Side-chain swaps in a minibinder for oxygen-insensitive NADPH nitroreductase

The target is an oxygen-insensitive NADPH nitroreductase from the Terrabacteria group: MNTPVIETLNNRVTIRTYQDKPVSDEMVQAILSAARRSPTSSNMQTYSIVVVRDPETKKQLAVLAGNQRHVEECPVFFAFCADLHRLEQACALHGETLVKSLETTLVATVDAALVGMSAQTAVESLGLGAVMIGGMRNHPAEVAELLGLPSGVYVVFGMCVGWPDPASLPAQKPRLPEELVIHHERYDDRDPTPLVQQYDAALAAHYNAQGNNQHTAAWSGPIAQRLNGKIRPFLRPTLEKLGFAFD

The starting binder, and first parent, is: GNFRLYDSDLDEEEKEEIKKEALELVEEYKEKLEKTLKNEEKKEKGIEALDFFYDSLINFGEYPPDPDDDDYQEFDEESYRRLFEYYLSQ

Modelled complex:
């Protein structure tokens, strides 16, 4: 069964190379109007979006996100923020205080992610390309200062948006076998080894077919090495300083 | 220069030399921040960022960077310099 939306999702690839062609304000408005229709927890709409076009701001974002050149080079960048600040203001209108907790941090982060994926679908439906930028969490306080975010707001991830460069279109990456990620009625905690080995081989073949010599590694080995140590070890205390709770 | 630990031609001695060069650069930039910045909080953030960038090289640098990864990070002298310059301008 196929619809225009299902086809858009089935055909998506991440785009990191863009034409020197602007994304109009009309297009940005259409994308973000569609993104605002995203469902959120209890309709709380615990997100904000910062639209960044300024070249110097994008350059600094790129530096903070691991020197990712496409952040600097994209025509427009969106920062998808978890936003408890607006809810604090809403509570104050009724003489109440927002009690911060792990739950409110999770709700705001999830709301931002849902809106971000809705925006990416809209971007791709217009013939534009995008990439999400998790590196916004490398230095969240510096990103917050750069974007003027008040306490209770942090960037969950960014998104570069632009017209795909037709000379640099990537092939679509394979995904994990369905049996590992889709379960019926109950979680099936099977021995994953055969299916993981199958995916390792598929991912290696994908990169080798591209002629991309930086991607001969399998999936499971690099993931295990990445997760063997702490990732972003200062993230929790930084987000606490930015007005989020984890209790 | 670049601090590529994933080059298939490198032996372990060559990898250790690259790590040493990257550490020397990080320590040089940290000393410049110590000497130049007066605000203790901004100085501490810059030092932590440079240490974290070096730790990322040590922990993840032996895998080729995947530009499809939303956490992609470039490990070269330019990236260290741009991070240093960011904190110096604070």

All structures and effects on binding described here come from computation rather than experiment.

What do P65T and S79D do together? The binder's loop residue Pro65 has no lasting target contact, while its Ser79, in helix 3, hydrogen-bonds to target Asn67. The mutant is predicted to bind far worse, with no reliable pose. A new charge beside Asn67 or a looser loop could be responsible.

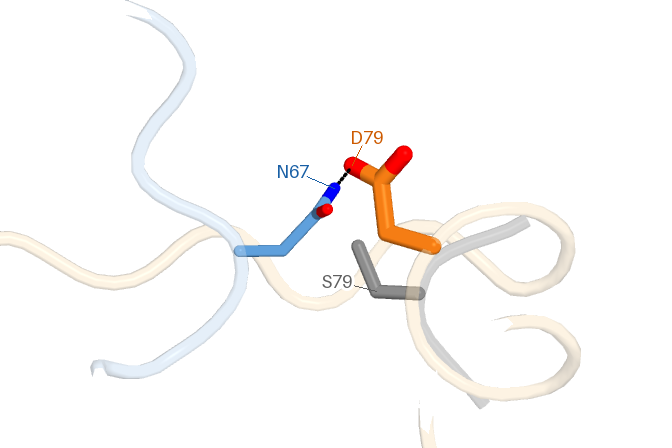
S79D is shown beside target Asn67, with the old side chain gray, the new one orange and the target blue. Here and below, any dashes link polar atoms that lie close in one sampled model; the text goes by what most predictions agree on, which may be fewer bonds.

How does the binder fare with F60L, D68I, D69G and E74D? Its Phe60 rests against target Arg226. In its loop, Asp68 forms salt bridges with target Arg16 and Lys173, Asp69 pairs with target Arg226, and Glu74 bonds backbone to backbone with target Gly66. The calculation strongly disfavors this mutant and cannot place it reliably. Removing acids that face positive charges is a plausible cause.

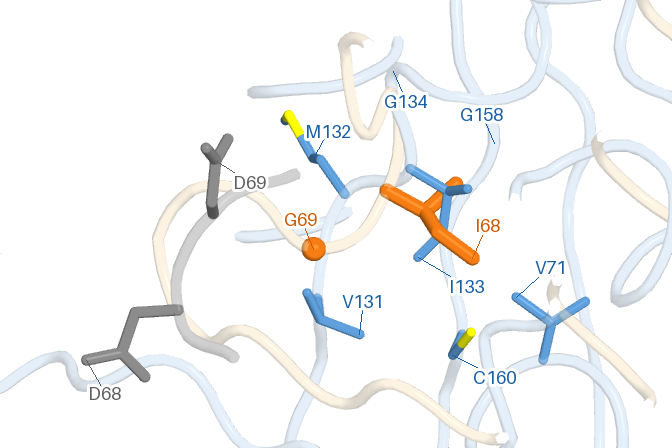
D68I and D69G are laid onto the parent's pose, near target Met132, Ile133 and Gly134.

What follows from K45Q? Lys45, in the binder's helix 2, only grazes target Ala141 and Glu142. The swap is expected to enhance affinity, and this mutant becomes the parent. Gln45 settles against target Glu142, and binder Lys42 gains a salt bridge to target Glu145. The neutral amide may seat the helix better, despite giving up a complementary charge.

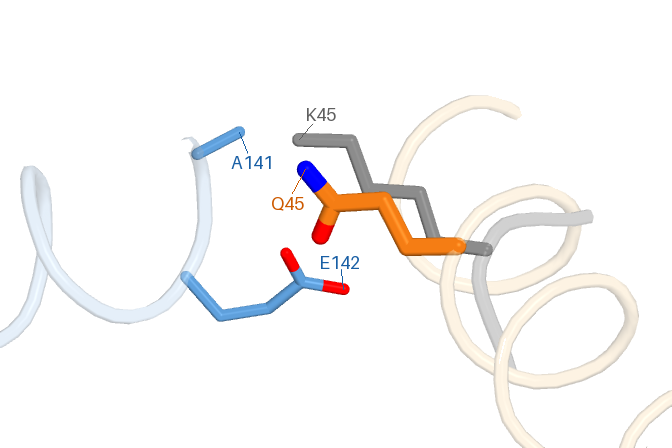
K45Q is shown with target Ala141 and Glu142.

How do K42F and Y63S compare with this parent? Binder Lys42 pairs with target Glu145, and the loop's Tyr63 lies against target Pro222 and Gln225. The mutant ranks lower. Both new side chains merely brush those partners, so the lost charge pair, the lost ring or both probably matter.

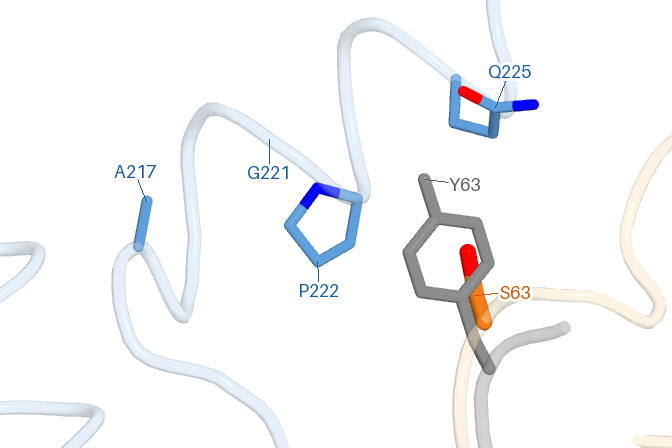
Y63S is shown with target Gly221, Pro222 and Gln225.

What happens with K15R, E48K, F60Y and Y80F? In the binder's helix 2, Glu48 touches target Phe234 and Phe60 touches target Arg226; binder Lys15 and Tyr80 have no regular target partner. This mutant is predicted to bind better, and all four swaps carry forward. Tyr60 keeps the arginine contact, while binder Ile58 and Asn59 gain hydrogen bonds to target Gln225 and Lys230, respectively. These may outweigh placing Lys48 near the like charge of target Lys241, though no swap can be credited from this mutant alone.

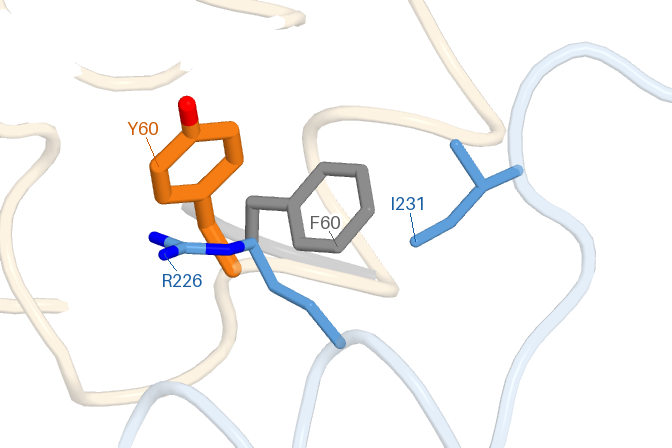
F60Y is shown with target Arg226 and Ile231.

What is the effect of F52Y and L83F? Binder Phe52 sits against target Asn138 and His139, and binder Leu83 lightly contacts target Val63 and His139. The pair ranks far lower, and no dependable pose emerges. Both swaps add bulk near His139, so crowding is one possibility.

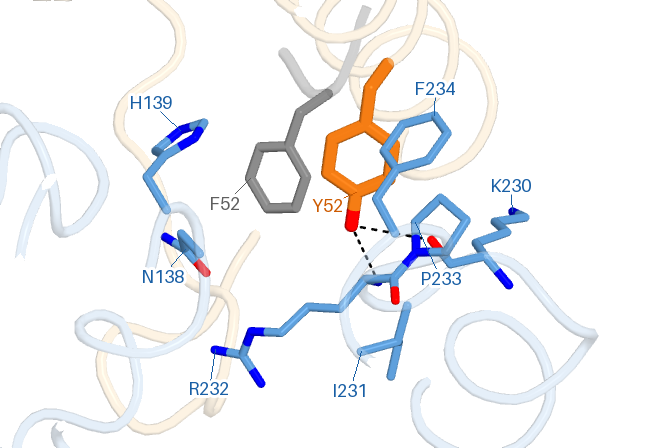
F52Y is shown among target Asn138, His139, Arg232 and Pro233.

Does Y72R change anything? Tyr72, in the binder's loop, leans on target Gln68. Predicted binding is about the same, and the parent stays. Arg72 only skims target Ala65, Gly66 and Gln68, while other contacts come and go, suggesting that this ring is dispensable.

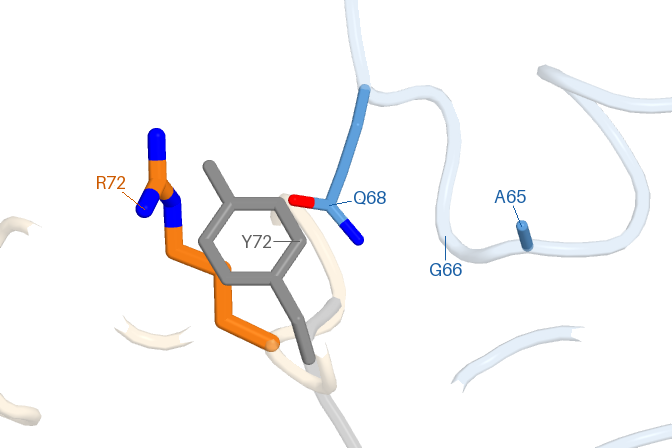
Y72R is shown with target Ala65, Gly66 and Gln68.

What about the loop swaps E62Y and Q73V? Binder Glu62 grazes target His215, and binder Gln73 rests on target Gly66. The mutant is disfavored by the calculation. Tyr62 finds no lasting partner, Val73 stays on Gly66, and target Arg232 trades its salt bridge from binder Asp70 to Asp71. These changes do not clearly explain the result.

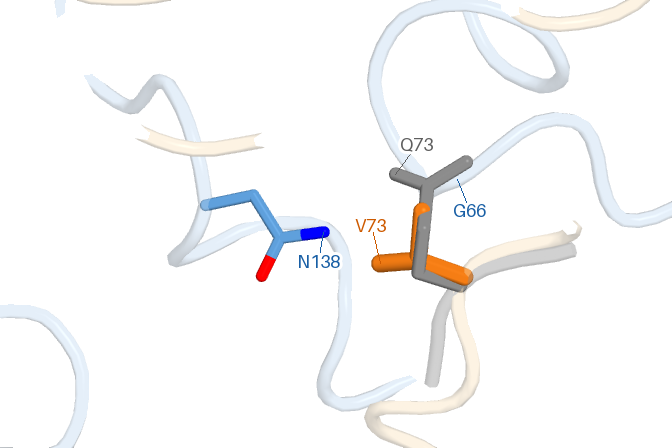
Q73V is shown with target Gly66 and Asn138.

Where does P67E rank? Pro67, in the binder's loop, lies against target Arg16. The mutant is roughly level with the parent, which is kept. Glu67 brushes target Arg16 and Asn212 without forming a salt bridge, which may be why an extra acid brings nothing.

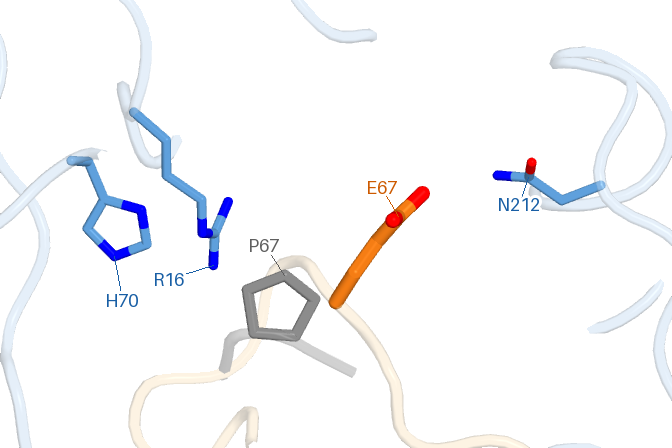
P67E is shown with target Arg16, His70 and Asn212.

How does the loop respond to D69Y? Binder Asp69 forms a salt bridge with target Arg226. The swap is expected to reduce affinity greatly. The pose shifts, with Tyr69 meeting target Met132, Gly134 and Phe157 and hydrogen-bonding to target Arg137. Meanwhile, binder Gln45 leaves target Glu142, and binder Ile58 and Asn59 lose their bonds to target Gln225. The ring's new contacts apparently cannot repay the lost charge pair and displaced helix.

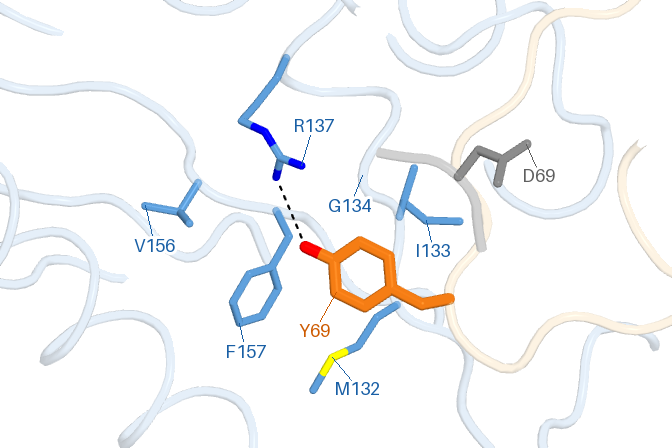
D69Y is shown near target Met132, Arg137 and Phe157, with the parent laid onto the mutant's pose.

What comes of E44L, N59R, L83K and Y87F? Binder Asn59 hydrogen-bonds to target Gln225 and Lys230, and binder Tyr87 to target Glu142. The binder's Glu44 grazes target Lys241, as its Leu83 does target Val63 and His139. The mutant is predicted to bind much worse, and its placement is uncertain. Losing the tyrosine hydroxyl or putting a charge beside Val63 could contribute, but the swaps cannot be separated.

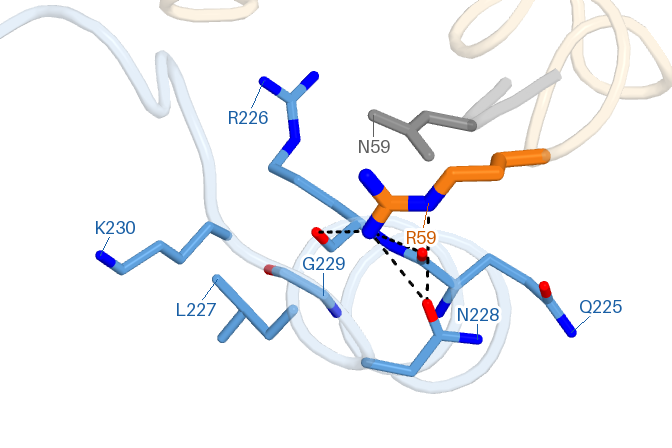
N59R is shown with target Gln225, Gly229 and Lys230.

How does the calculation judge N2I, Y63R, P67D and R82K? Binder Asn2 has no regular target partner, Tyr63 covers target His215, Gly221, Pro222 and Gln225, and Pro67 touches target Arg16. Binder Arg82 lies on target Val63, hydrogen-bonds to target Asn67 and pairs with target Glu72. The mutant ranks lower. In a shifted pose, Asp67 bonds through its backbone to target Arg16, Arg63 loses steady contact, and Lys82 retains only target Val63. The losses at binder positions 63 and 82 seem the likeliest causes.

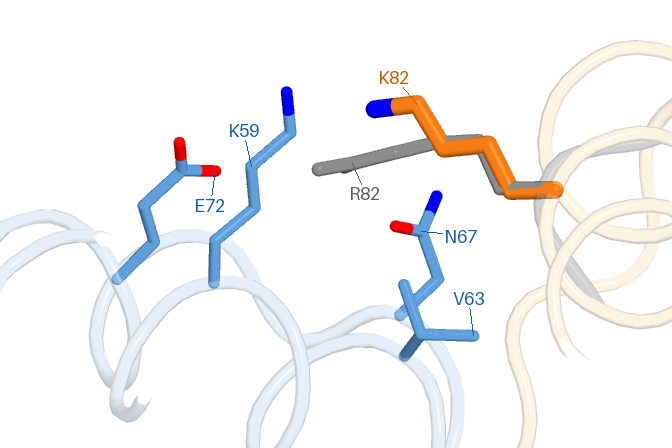
R82K is shown with target Lys59, Val63, Asn67 and Glu72.

What if Y63R and R82K come with D55N and Q73V instead? The parent's Tyr63 and Arg82 have the contacts just described, its Gln73 touches target Gly66, and its Asp55 has no steady target partner. This combination is strongly disfavored by the calculation. Arg63 reaches target Pro222 but sits near target Arg226, where repulsion is plausible. Val73 makes only faint contact, and Lys82 again lacks arginine's polar bonds, perhaps because it is shorter and has fewer hydrogen-bond donors.

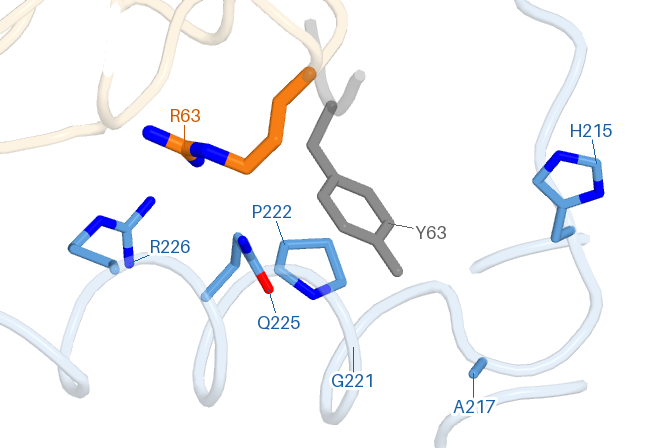
Y63R is shown with target His215, Pro222, Gln225 and Arg226.

What do F53L and F84A bring? Neither Phe53, in the binder's helix 2, nor Phe84, in its helix 3, consistently touches the target. The calculation favors the mutant, which becomes the parent. The new residues make no lasting target contact either, but binder Glu41 gains a salt bridge to target Lys241, and binder Lys48 is no longer near that positive charge. Binder Asp66 and Asp68 gain packing against target Tyr207 and Thr14, respectively. Smaller side chains may let the helices settle differently, an indirect effect that neither swap can claim alone.

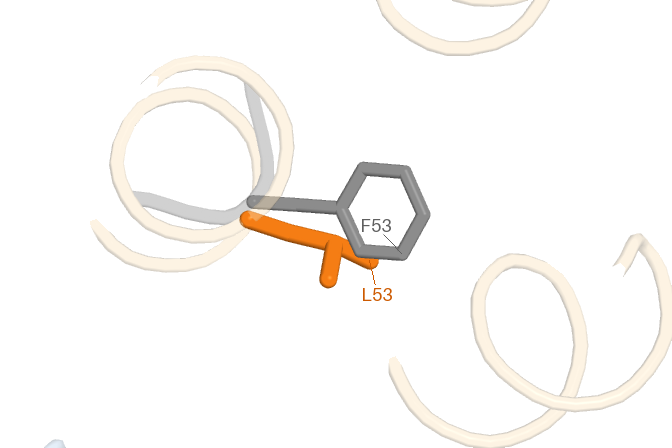
F53L is shown with no target residue close enough to draw.

How do E41D, D70T, Y86S and Y87F perform? Binder Glu41 pairs with target Lys241, and binder Asp70 nestles along target Met132 to Gly135, making backbone hydrogen bonds. Binder Tyr86 contacts target Gln60, Leu64 and Glu142, and binder Tyr87 hydrogen-bonds to that same glutamate. Predicted affinity falls sharply, and no trustworthy pose is found. Each swap alters a contacting residue, so several regions may weaken at once.

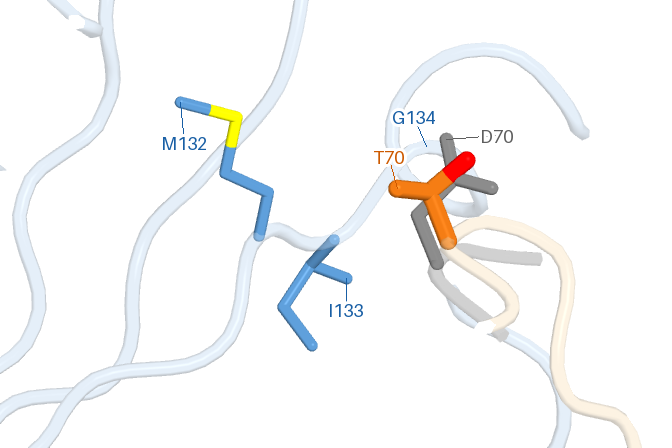
D70T is shown with target Met132, Ile133 and Gly134.

What does Y60F do on its own? Binder Tyr60 rests against target Arg226. Restoring the original phenylalanine is expected to reduce affinity, so tyrosine stays. Phe60 still touches Arg226, but binder Glu41 loses its bridge to target Lys241, and binder Ile58 its bond to target Gln225. The hydroxyl therefore seems useful, perhaps by positioning helix 2, although it shows no hydrogen bond of its own to the target.

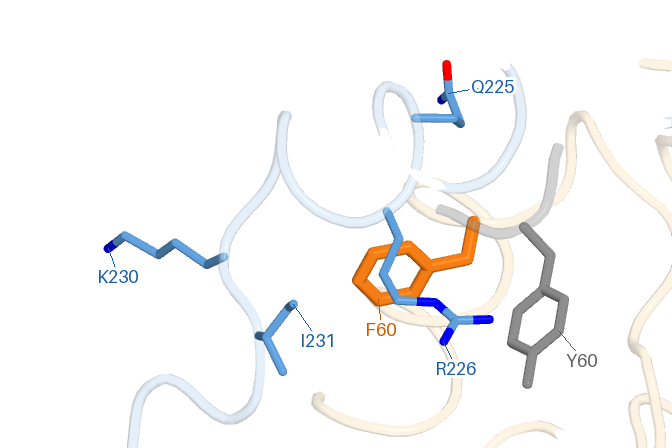
Y60F is shown with target Gln225, Arg226, Lys230 and Ile231.

The best design carries K15R, K45Q, E48K, F53L, F60Y, Y80F and F84A, and is predicted to bind far better than the start: GNFRLYDSDLDEEEREEIKKEALELVEEYKEKLEKTLKNEEKKEQGIKALDFLYDSLINYGEYPPDPDDDDYQEFDEESFRRLAEYYLSQ

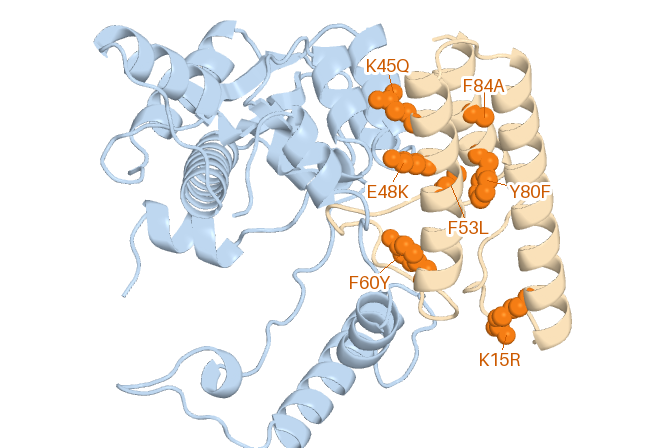
The final complex shows the target in pale blue, the binder in pale orange and the changed side chains as orange spheres.

The predictions favor an acidic binder loop, with Asp66, Asp68 and Asp69 meeting the target's Lys173, Arg16 and Arg226, and the backbone of Asp70 bonding to target Gly134 and Gly135. Single swaps support aspartate at binder position 69, glutamine at 45 against target Glu142, and tyrosine at 60 against target Arg226. Binder positions 67 and 72 each tolerate the lone swap tried there.

Evidence from combined swaps is less direct. It favors keeping the binder's aromatic Phe52, Tyr63, Tyr86 and Tyr87, along with its Glu41, Lys42 and Arg82 opposite target Lys241, Glu145 and Glu72, and using smaller side chains at binder positions 53 and 84. The calculations argue against a bulky ring at binder position 69 and, more tentatively, against stripping the loop's paired acids, placing a positive charge near target Arg226 or adding bulk around target His139.